# Shaping a minibinder for a single-stranded DNA-binding protein

An arginine in a loop stands out on the surface studied here, beside a set of strands bearing both hydrophobic and charged side chains. The target was a single-stranded DNA-binding protein from Bacteriovoracales, and the binder was a 69-residue helical design.

Target sequence: MSFSQIIIVGHLGADPDLKYTKSQTPVINLSVGSHERLRPTDPKDKKPKTYWHKCRKFGKLAETYKSMLKKGDKVFLKGQLVYDSWEDRSGRHHKDAIIEIDYLEKMHYENVTIDLGE

Starting binder: GKSFSAKQALRFFKYELVPKLIERIRRENPGLTEEEAKDDGYIEAMLIYLEFRHLDDDEAIRRMREALQ

Predicted complex (target, then binder):
Amino acid sequence: MSFSQIIIVGHLGADPDLKYTKSQTPVINLSVGSHERLRPTDPKDKKPKTYWHKCRKFGKLAETYKSMLKKGDKVFLKGQLVYDSWEDRSGRHHKDAIIEIDYLEKMHYENVTIDLGE
Amino acid sequence: GKSFSAKQALRFFKYELVPKLIERIRRENPGLTEEEAKDDGYIEAMLIYLEFRHLDDDEAIRRMREALQ
């Protein structure tokens, strides 16, 4: 048995991009940025880099993500790293690293309110 | 039904598990920024929650409390 898992906490870089496959399956594409954590040994004037991750979800939840998320939203996501290989019309080869989302939650911990029995 | 049961485990996650893990992370890692400690605590809490969210609320909460120790 093998196992792999990618976890990202980050922010959306753009509004979600909802599309449909030829078979009419919804697919949502997200761009999620995460920030480098500086180490104590890094130069003191080094600025953290932002890494941009291509993420997607197929199925009914794709439409939910479209309505739930906007550019700048902070999210937790968990998924699997996959690679799409394709060749464009000029014959160039492309290999895209993509995270297929298993679970996504919009992070709300800054605004947590105790709910005492509605 | 069962959707209301999942609601209790989600409330435990949000209001008890997340804050306790953030506070523990801050205490054990005083060099982290406030944002880093919040993110790390949230990640740890979410991983615990996701491991047990499929269980009935009472059992899920029991397991999350045990994992918190």

All structures and outcomes were computed, and nothing was measured in a laboratory.

In the starting model, the binder's second helix laid Y42, I43, M46, L47 and L50 across a patch that included target I7, V9, F76 and Y103. Binder E35 and D39 paired with target K74, and binder D40 with target R37. Each variant was made from the current lead, initially this design, and compared with it.

## Y42->I

In the Y42->I variant, the predicted bond with the target was weaker than in the current lead. The tyrosine, in the second helix, had rested on target F76 and M107. Isoleucine kept these partners and added V9 and Y109, but the binder shifted. A branched side chain may have fitted this surface less well than a flat ring.

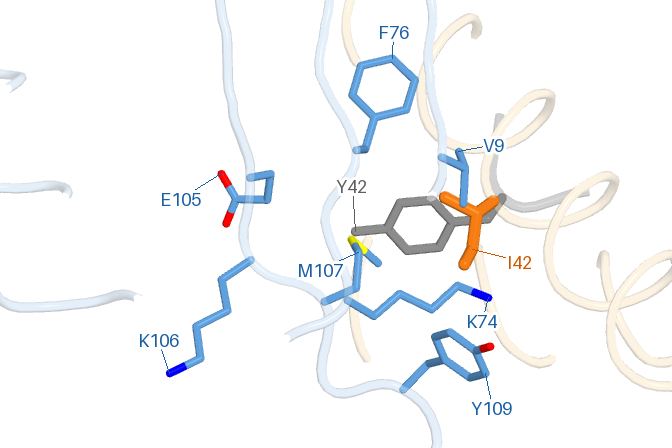
Y42->I near target V9, F76, M107 and Y109, with the old side chain gray, the new one orange and target residues blue. In every panel, a dashed line is a polar contact in that particular model; only those that persist from model to model count as bonds in the text.

## Y15->H

No effect on affinity was expected from Y15->H. This first-helix tyrosine had lain against target V112, whereas histidine found no lasting partner. The V112 contact therefore seemed dispensable.

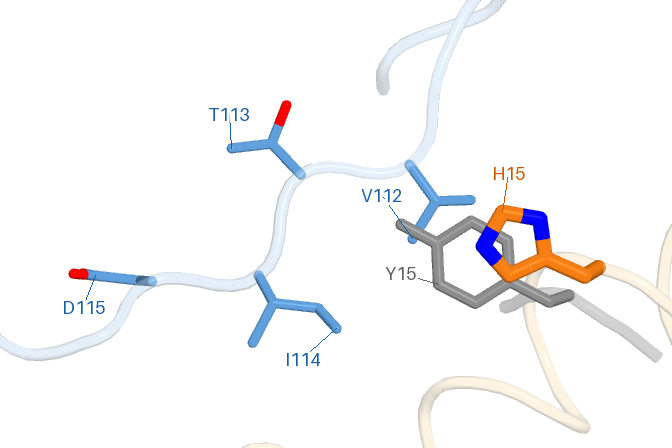
Y15->H beside target V112, T113, I114 and D115.

## L47->A

The L47->A variant was predicted to be a weaker binder than the current lead. Leucine had reached from the second helix to target I7. Alanine lost that contact and the binder moved, suggesting that a methyl group was too short to cover this hydrophobic strand residue.

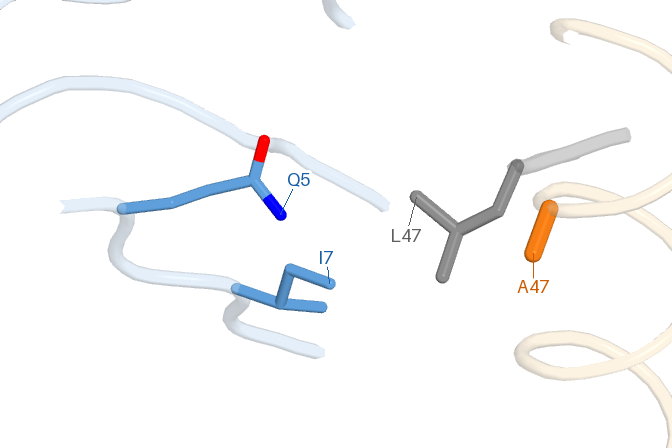
L47->A beside target Q5 and I7.

## E36->Y

With E36->Y, the modelled association was weaker. Binder E36, early in the second helix, had leaned on target R37, and with tyrosine there the complex could not be placed reliably. Lost negative charge or added bulk could have been responsible.

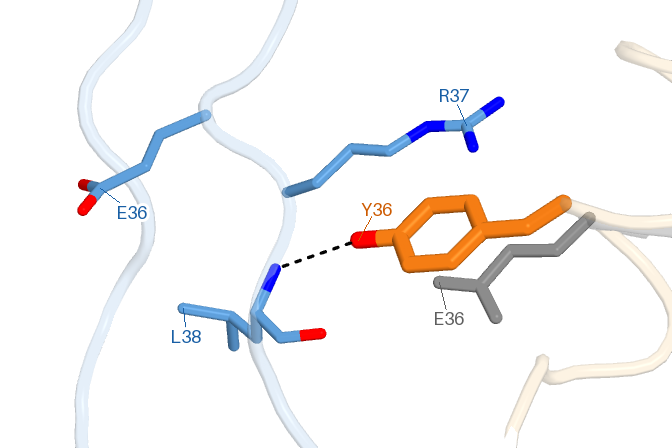
Binder E36->Y beside target E36, R37 and L38.

## D40->L

The predicted effect of D40->L on affinity was severely detrimental. Aspartate had formed a salt bridge with target R37, which leucine's hydrocarbon side chain could not replace. No dependable binding arrangement emerged, hinting that this ion pair helped position the second helix.

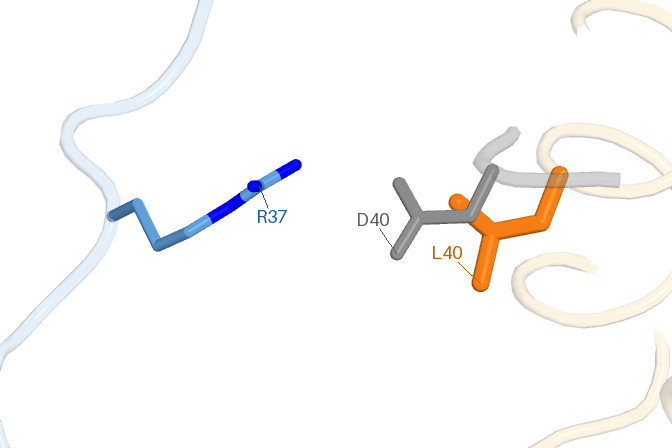
D40->L beside target R37.

## L10->K

The L10->K variant was computed to bind more strongly than the current lead. Leucine in the first helix had made no persistent contact, but lysine formed a salt bridge with target E105. The binder repositioned, and its Y42 gained a hydrogen bond to the same glutamate. Supplying this acid with polar partners plausibly explained the gain, and the mutation was carried forward.

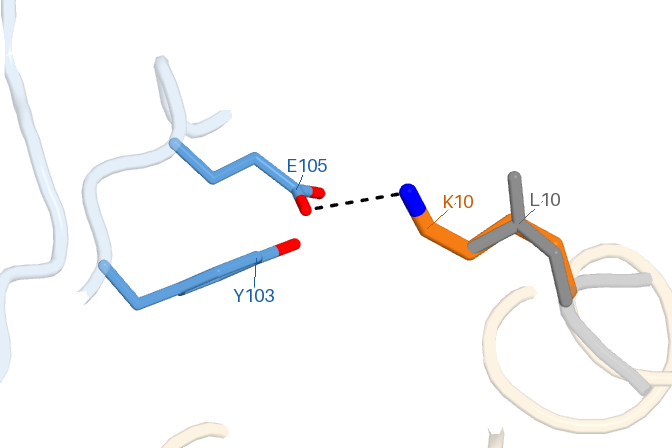
L10->K beside target Y103 and E105.

## Y42->I in the L10->K background

In this Y42->I variant, the predicted bond was weaker than in the current lead. Tyrosine had contacted target F76, M107 and Y109 while hydrogen bonding to E105; isoleucine retained only M107. As the binder shifted, its I43 left target F76, although its E36 gained a backbone hydrogen bond with target R37. Both the ring and its hydroxyl appeared useful.

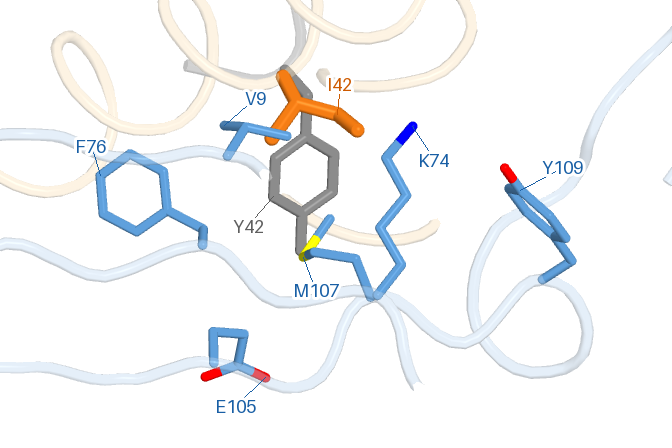
Y42->I among target F76, E105, M107 and Y109.

## K14->F

The expected effect of K14->F on affinity was negligible. This first-helix lysine had rested against target V112, and phenylalanine merely grazed target E105 and T113. Binder K38 and Y42 also lost touch with target Y109, so these peripheral contacts seemed to contribute little.

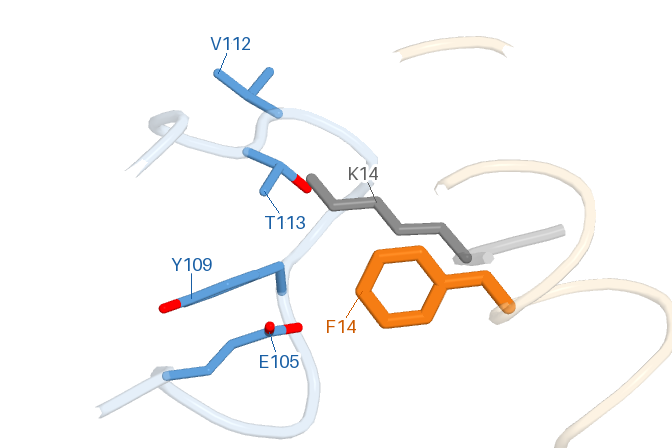
K14->F near target E105, Y109, V112 and T113.

## R53->E

The R53->E variant was modelled as a weaker binder than the current lead. Arginine, in the loop after the second helix, had lain on target Y103. Glutamate made no stable contact, the binder moved, and its L50 came away from target F76. Reversing the charge may have unsettled this end of the helix.

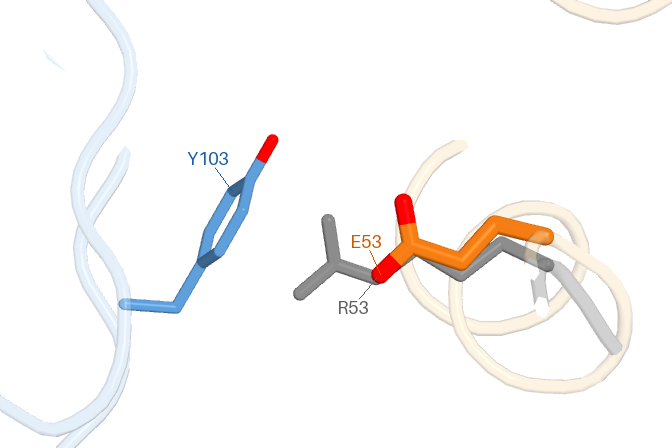
R53->E beside target Y103.

## R53->K

In the R53->K variant, the predicted bond was about as strong as in the current lead. Lysine also gave up the contact with target Y103, so that loss alone could hardly explain the glutamate result. Keeping a positive charge, or avoiding a negative one, seemed more important.

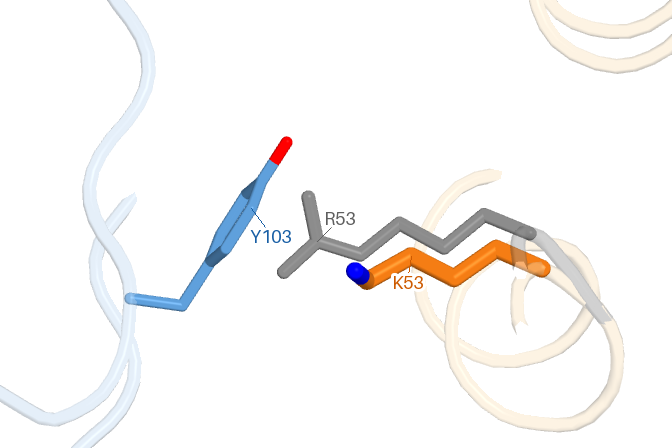
R53->K beside target Y103.

## E36->D

No appreciable effect on affinity was predicted for E36->D. Aspartate stayed against target R37 and added a salt bridge to it, without an overall gain. Taken with the tyrosine variant, this suggested that either acid suited the position better than a bulky neutral ring.

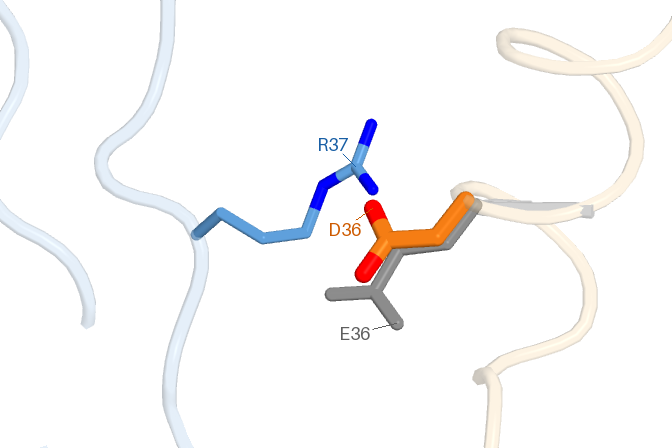
Binder E36->D beside target R37.

## D40->N

The D40->N variant was predicted to be a far weaker binder than the current lead. Asparagine resembles aspartate in size and shape but lacks its charge. The salt bridge to target R37 vanished, and binder E36 lost its hold on that arginine too. Together with the leucine variant, this pointed strongly to a need for negative charge.

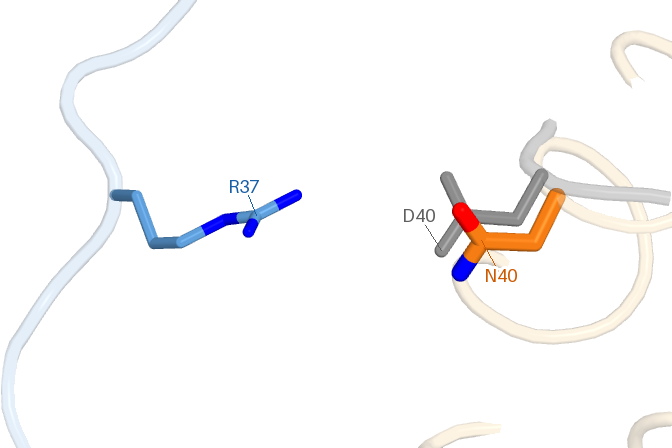
D40->N beside target R37.

## P19->S

With P19->S, the modelled bond was stronger than in the current lead. Neither residue at this first-helix position made sustained contact with the target, but the binder settled differently. Its K14 replaced K10 in the salt bridge to target E105, its Y42 packed against that glutamate, and its E36 gained a backbone hydrogen bond with target R37.

Proline lacks the amide hydrogen used in helical hydrogen bonding, so removing it may have let the helix adopt a more suitable shape. The mutation was kept alongside L10->K.

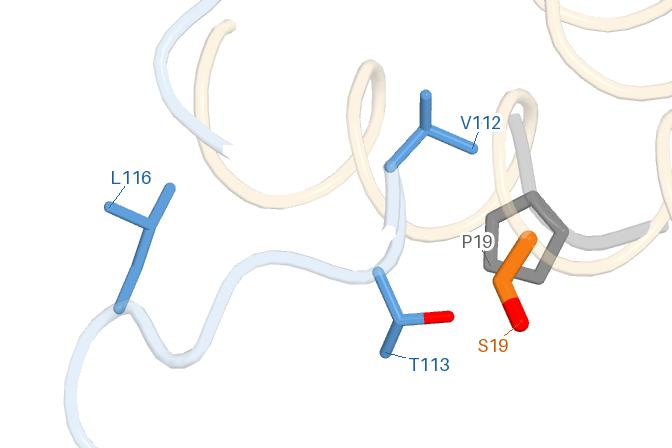
P19->S near target V112, T113 and L116.

## K7->R

Affinity was expected to be essentially unchanged by K7->R. Neither basic side chain, early in the first helix, engaged the target consistently. A hydrogen bond appeared between binder D39 and target Y109, without evident benefit.

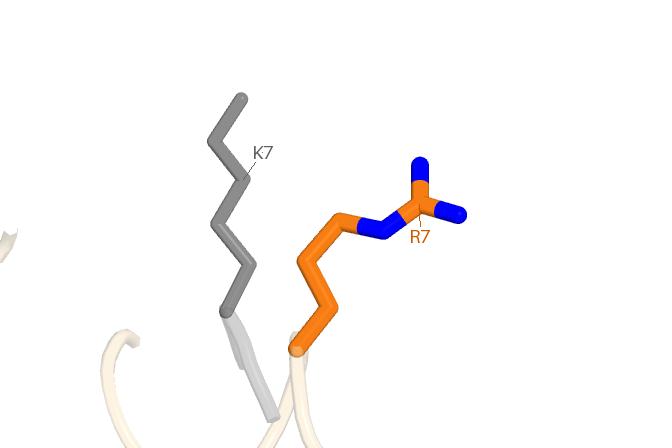
K7->R, with no target residue close enough to be drawn.

## K14->F in the P19->S background

This K14->F variant was computed to bind far more weakly than the current lead. Lysine now supplied the salt bridge to target E105, and phenylalanine found no partner. Binder Y42 and M46 also lost their packing on that glutamate. The same mutation had been tolerated while K10 held E105, so the value of K14 apparently depended on how the binder sat.

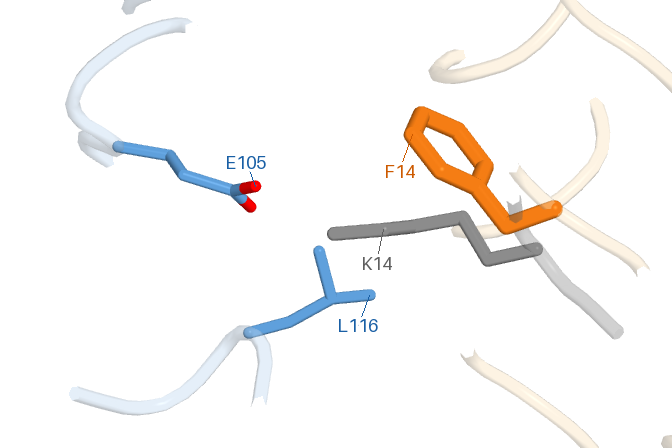
K14->F near target E105 and L116.

## Y15->K

In the Y15->K variant, the predicted bond was weaker than in the current lead. Tyrosine had only brushed target E105 and H108, and lysine made no regular contact. The binder shifted, its K10 took E105 back from K14, and its D39 hydrogen bonded to target Y109. Binder Y42 no longer packed on E105, and binder E36 lost its backbone hydrogen bond with target R37.

Since histidine had been tolerated in the starting design, the cost probably came from this rearrangement rather than from the tyrosine's own contacts.

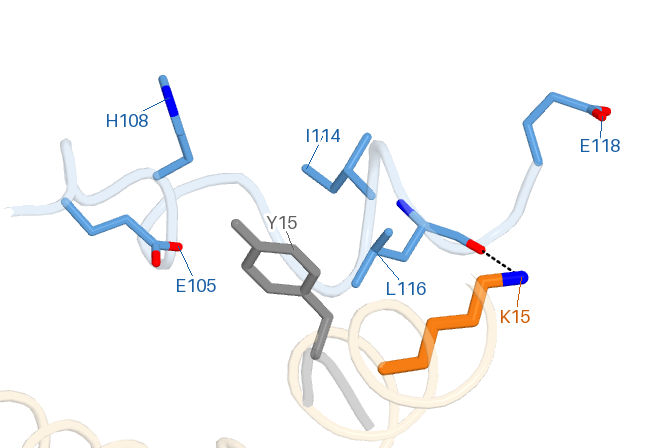
Y15->K near target E105, H108 and I114.

## K20->E

The computed effect of K20->E on affinity was negligible. Neither residue formed a lasting contact from this first-helix position, which presumably explained why a full charge reversal was tolerated.

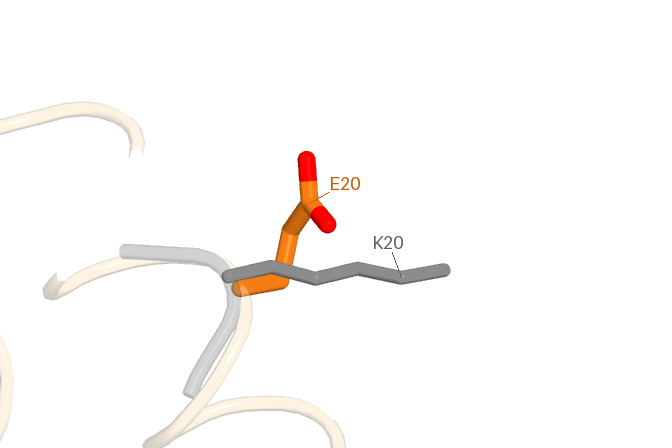
K20->E, with no target residue close enough to be drawn.

## S19->E

The S19->E variant was predicted to bind about as well as the current lead. Like serine, glutamate had no consistent partner on the target. Its acceptance suggested that the earlier gain came from removing proline rather than from anything particular to serine.

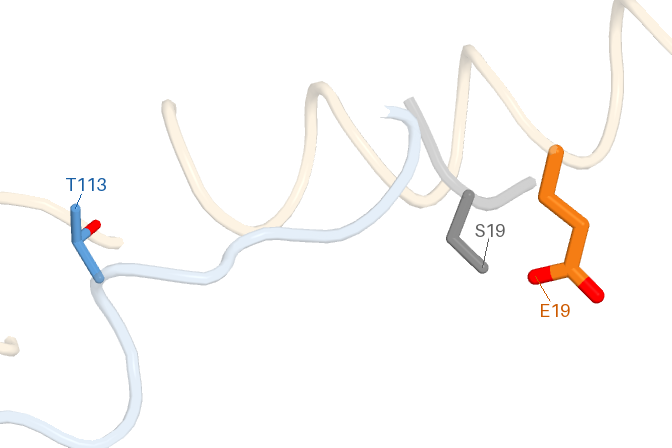
S19->E near target T113.

## The resulting design: L10->K + P19->S

The best design carried L10->K + P19->S. Its interface was modelled with confidence, and its predicted binding was far better than that of the starting design.

Final binder: GKSFSAKQAKRFFKYELVSKLIERIRRENPGLTEEEAKDDGYIEAMLIYLEFRHLDDDEAIRRMREALQ

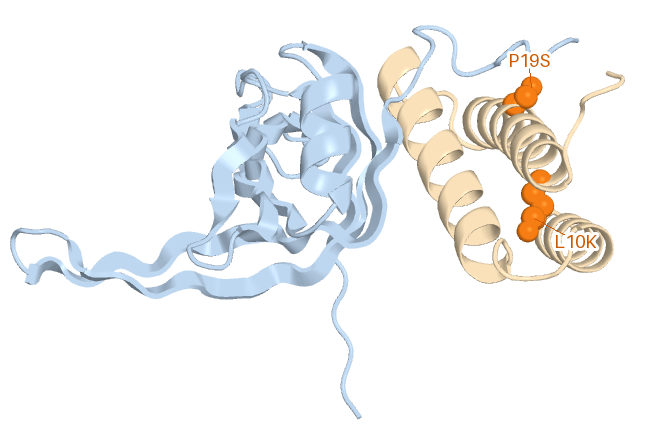
The final complex, with the target pale blue, the binder pale orange and side chains that differ from the start as orange spheres.

## What the target wants from a binder

The predictions favored a hydrophobic helix face flanked by complementary charges. Binder Y42, I43, M46, L47 and L50 covered target I7, V9, F76, Y103 and M107. Position 42 favored tyrosine, which could both pack and hydrogen bond to target E105, and position 47 favored leucine's reach over alanine. Binder I43, M46 and L50 were never varied, so their role was inferred from contacts alone.

Target R37 called for an acid at binder position 40, supported by either acid at 36. Target K74 paired with binder E35 and D39, also untested. Target E105 favored a lysine from the first helix, ultimately K14, and binder position 53 accepted arginine or lysine. Positions 7 and 20 tolerated the changes tried.

The predictions argued against isoleucine at binder position 42, tyrosine at 36, glutamate at 53, lysine at 15 and proline at 19. Above all, they favored preserving the negative charge facing target R37 and the lysine paired with target E105.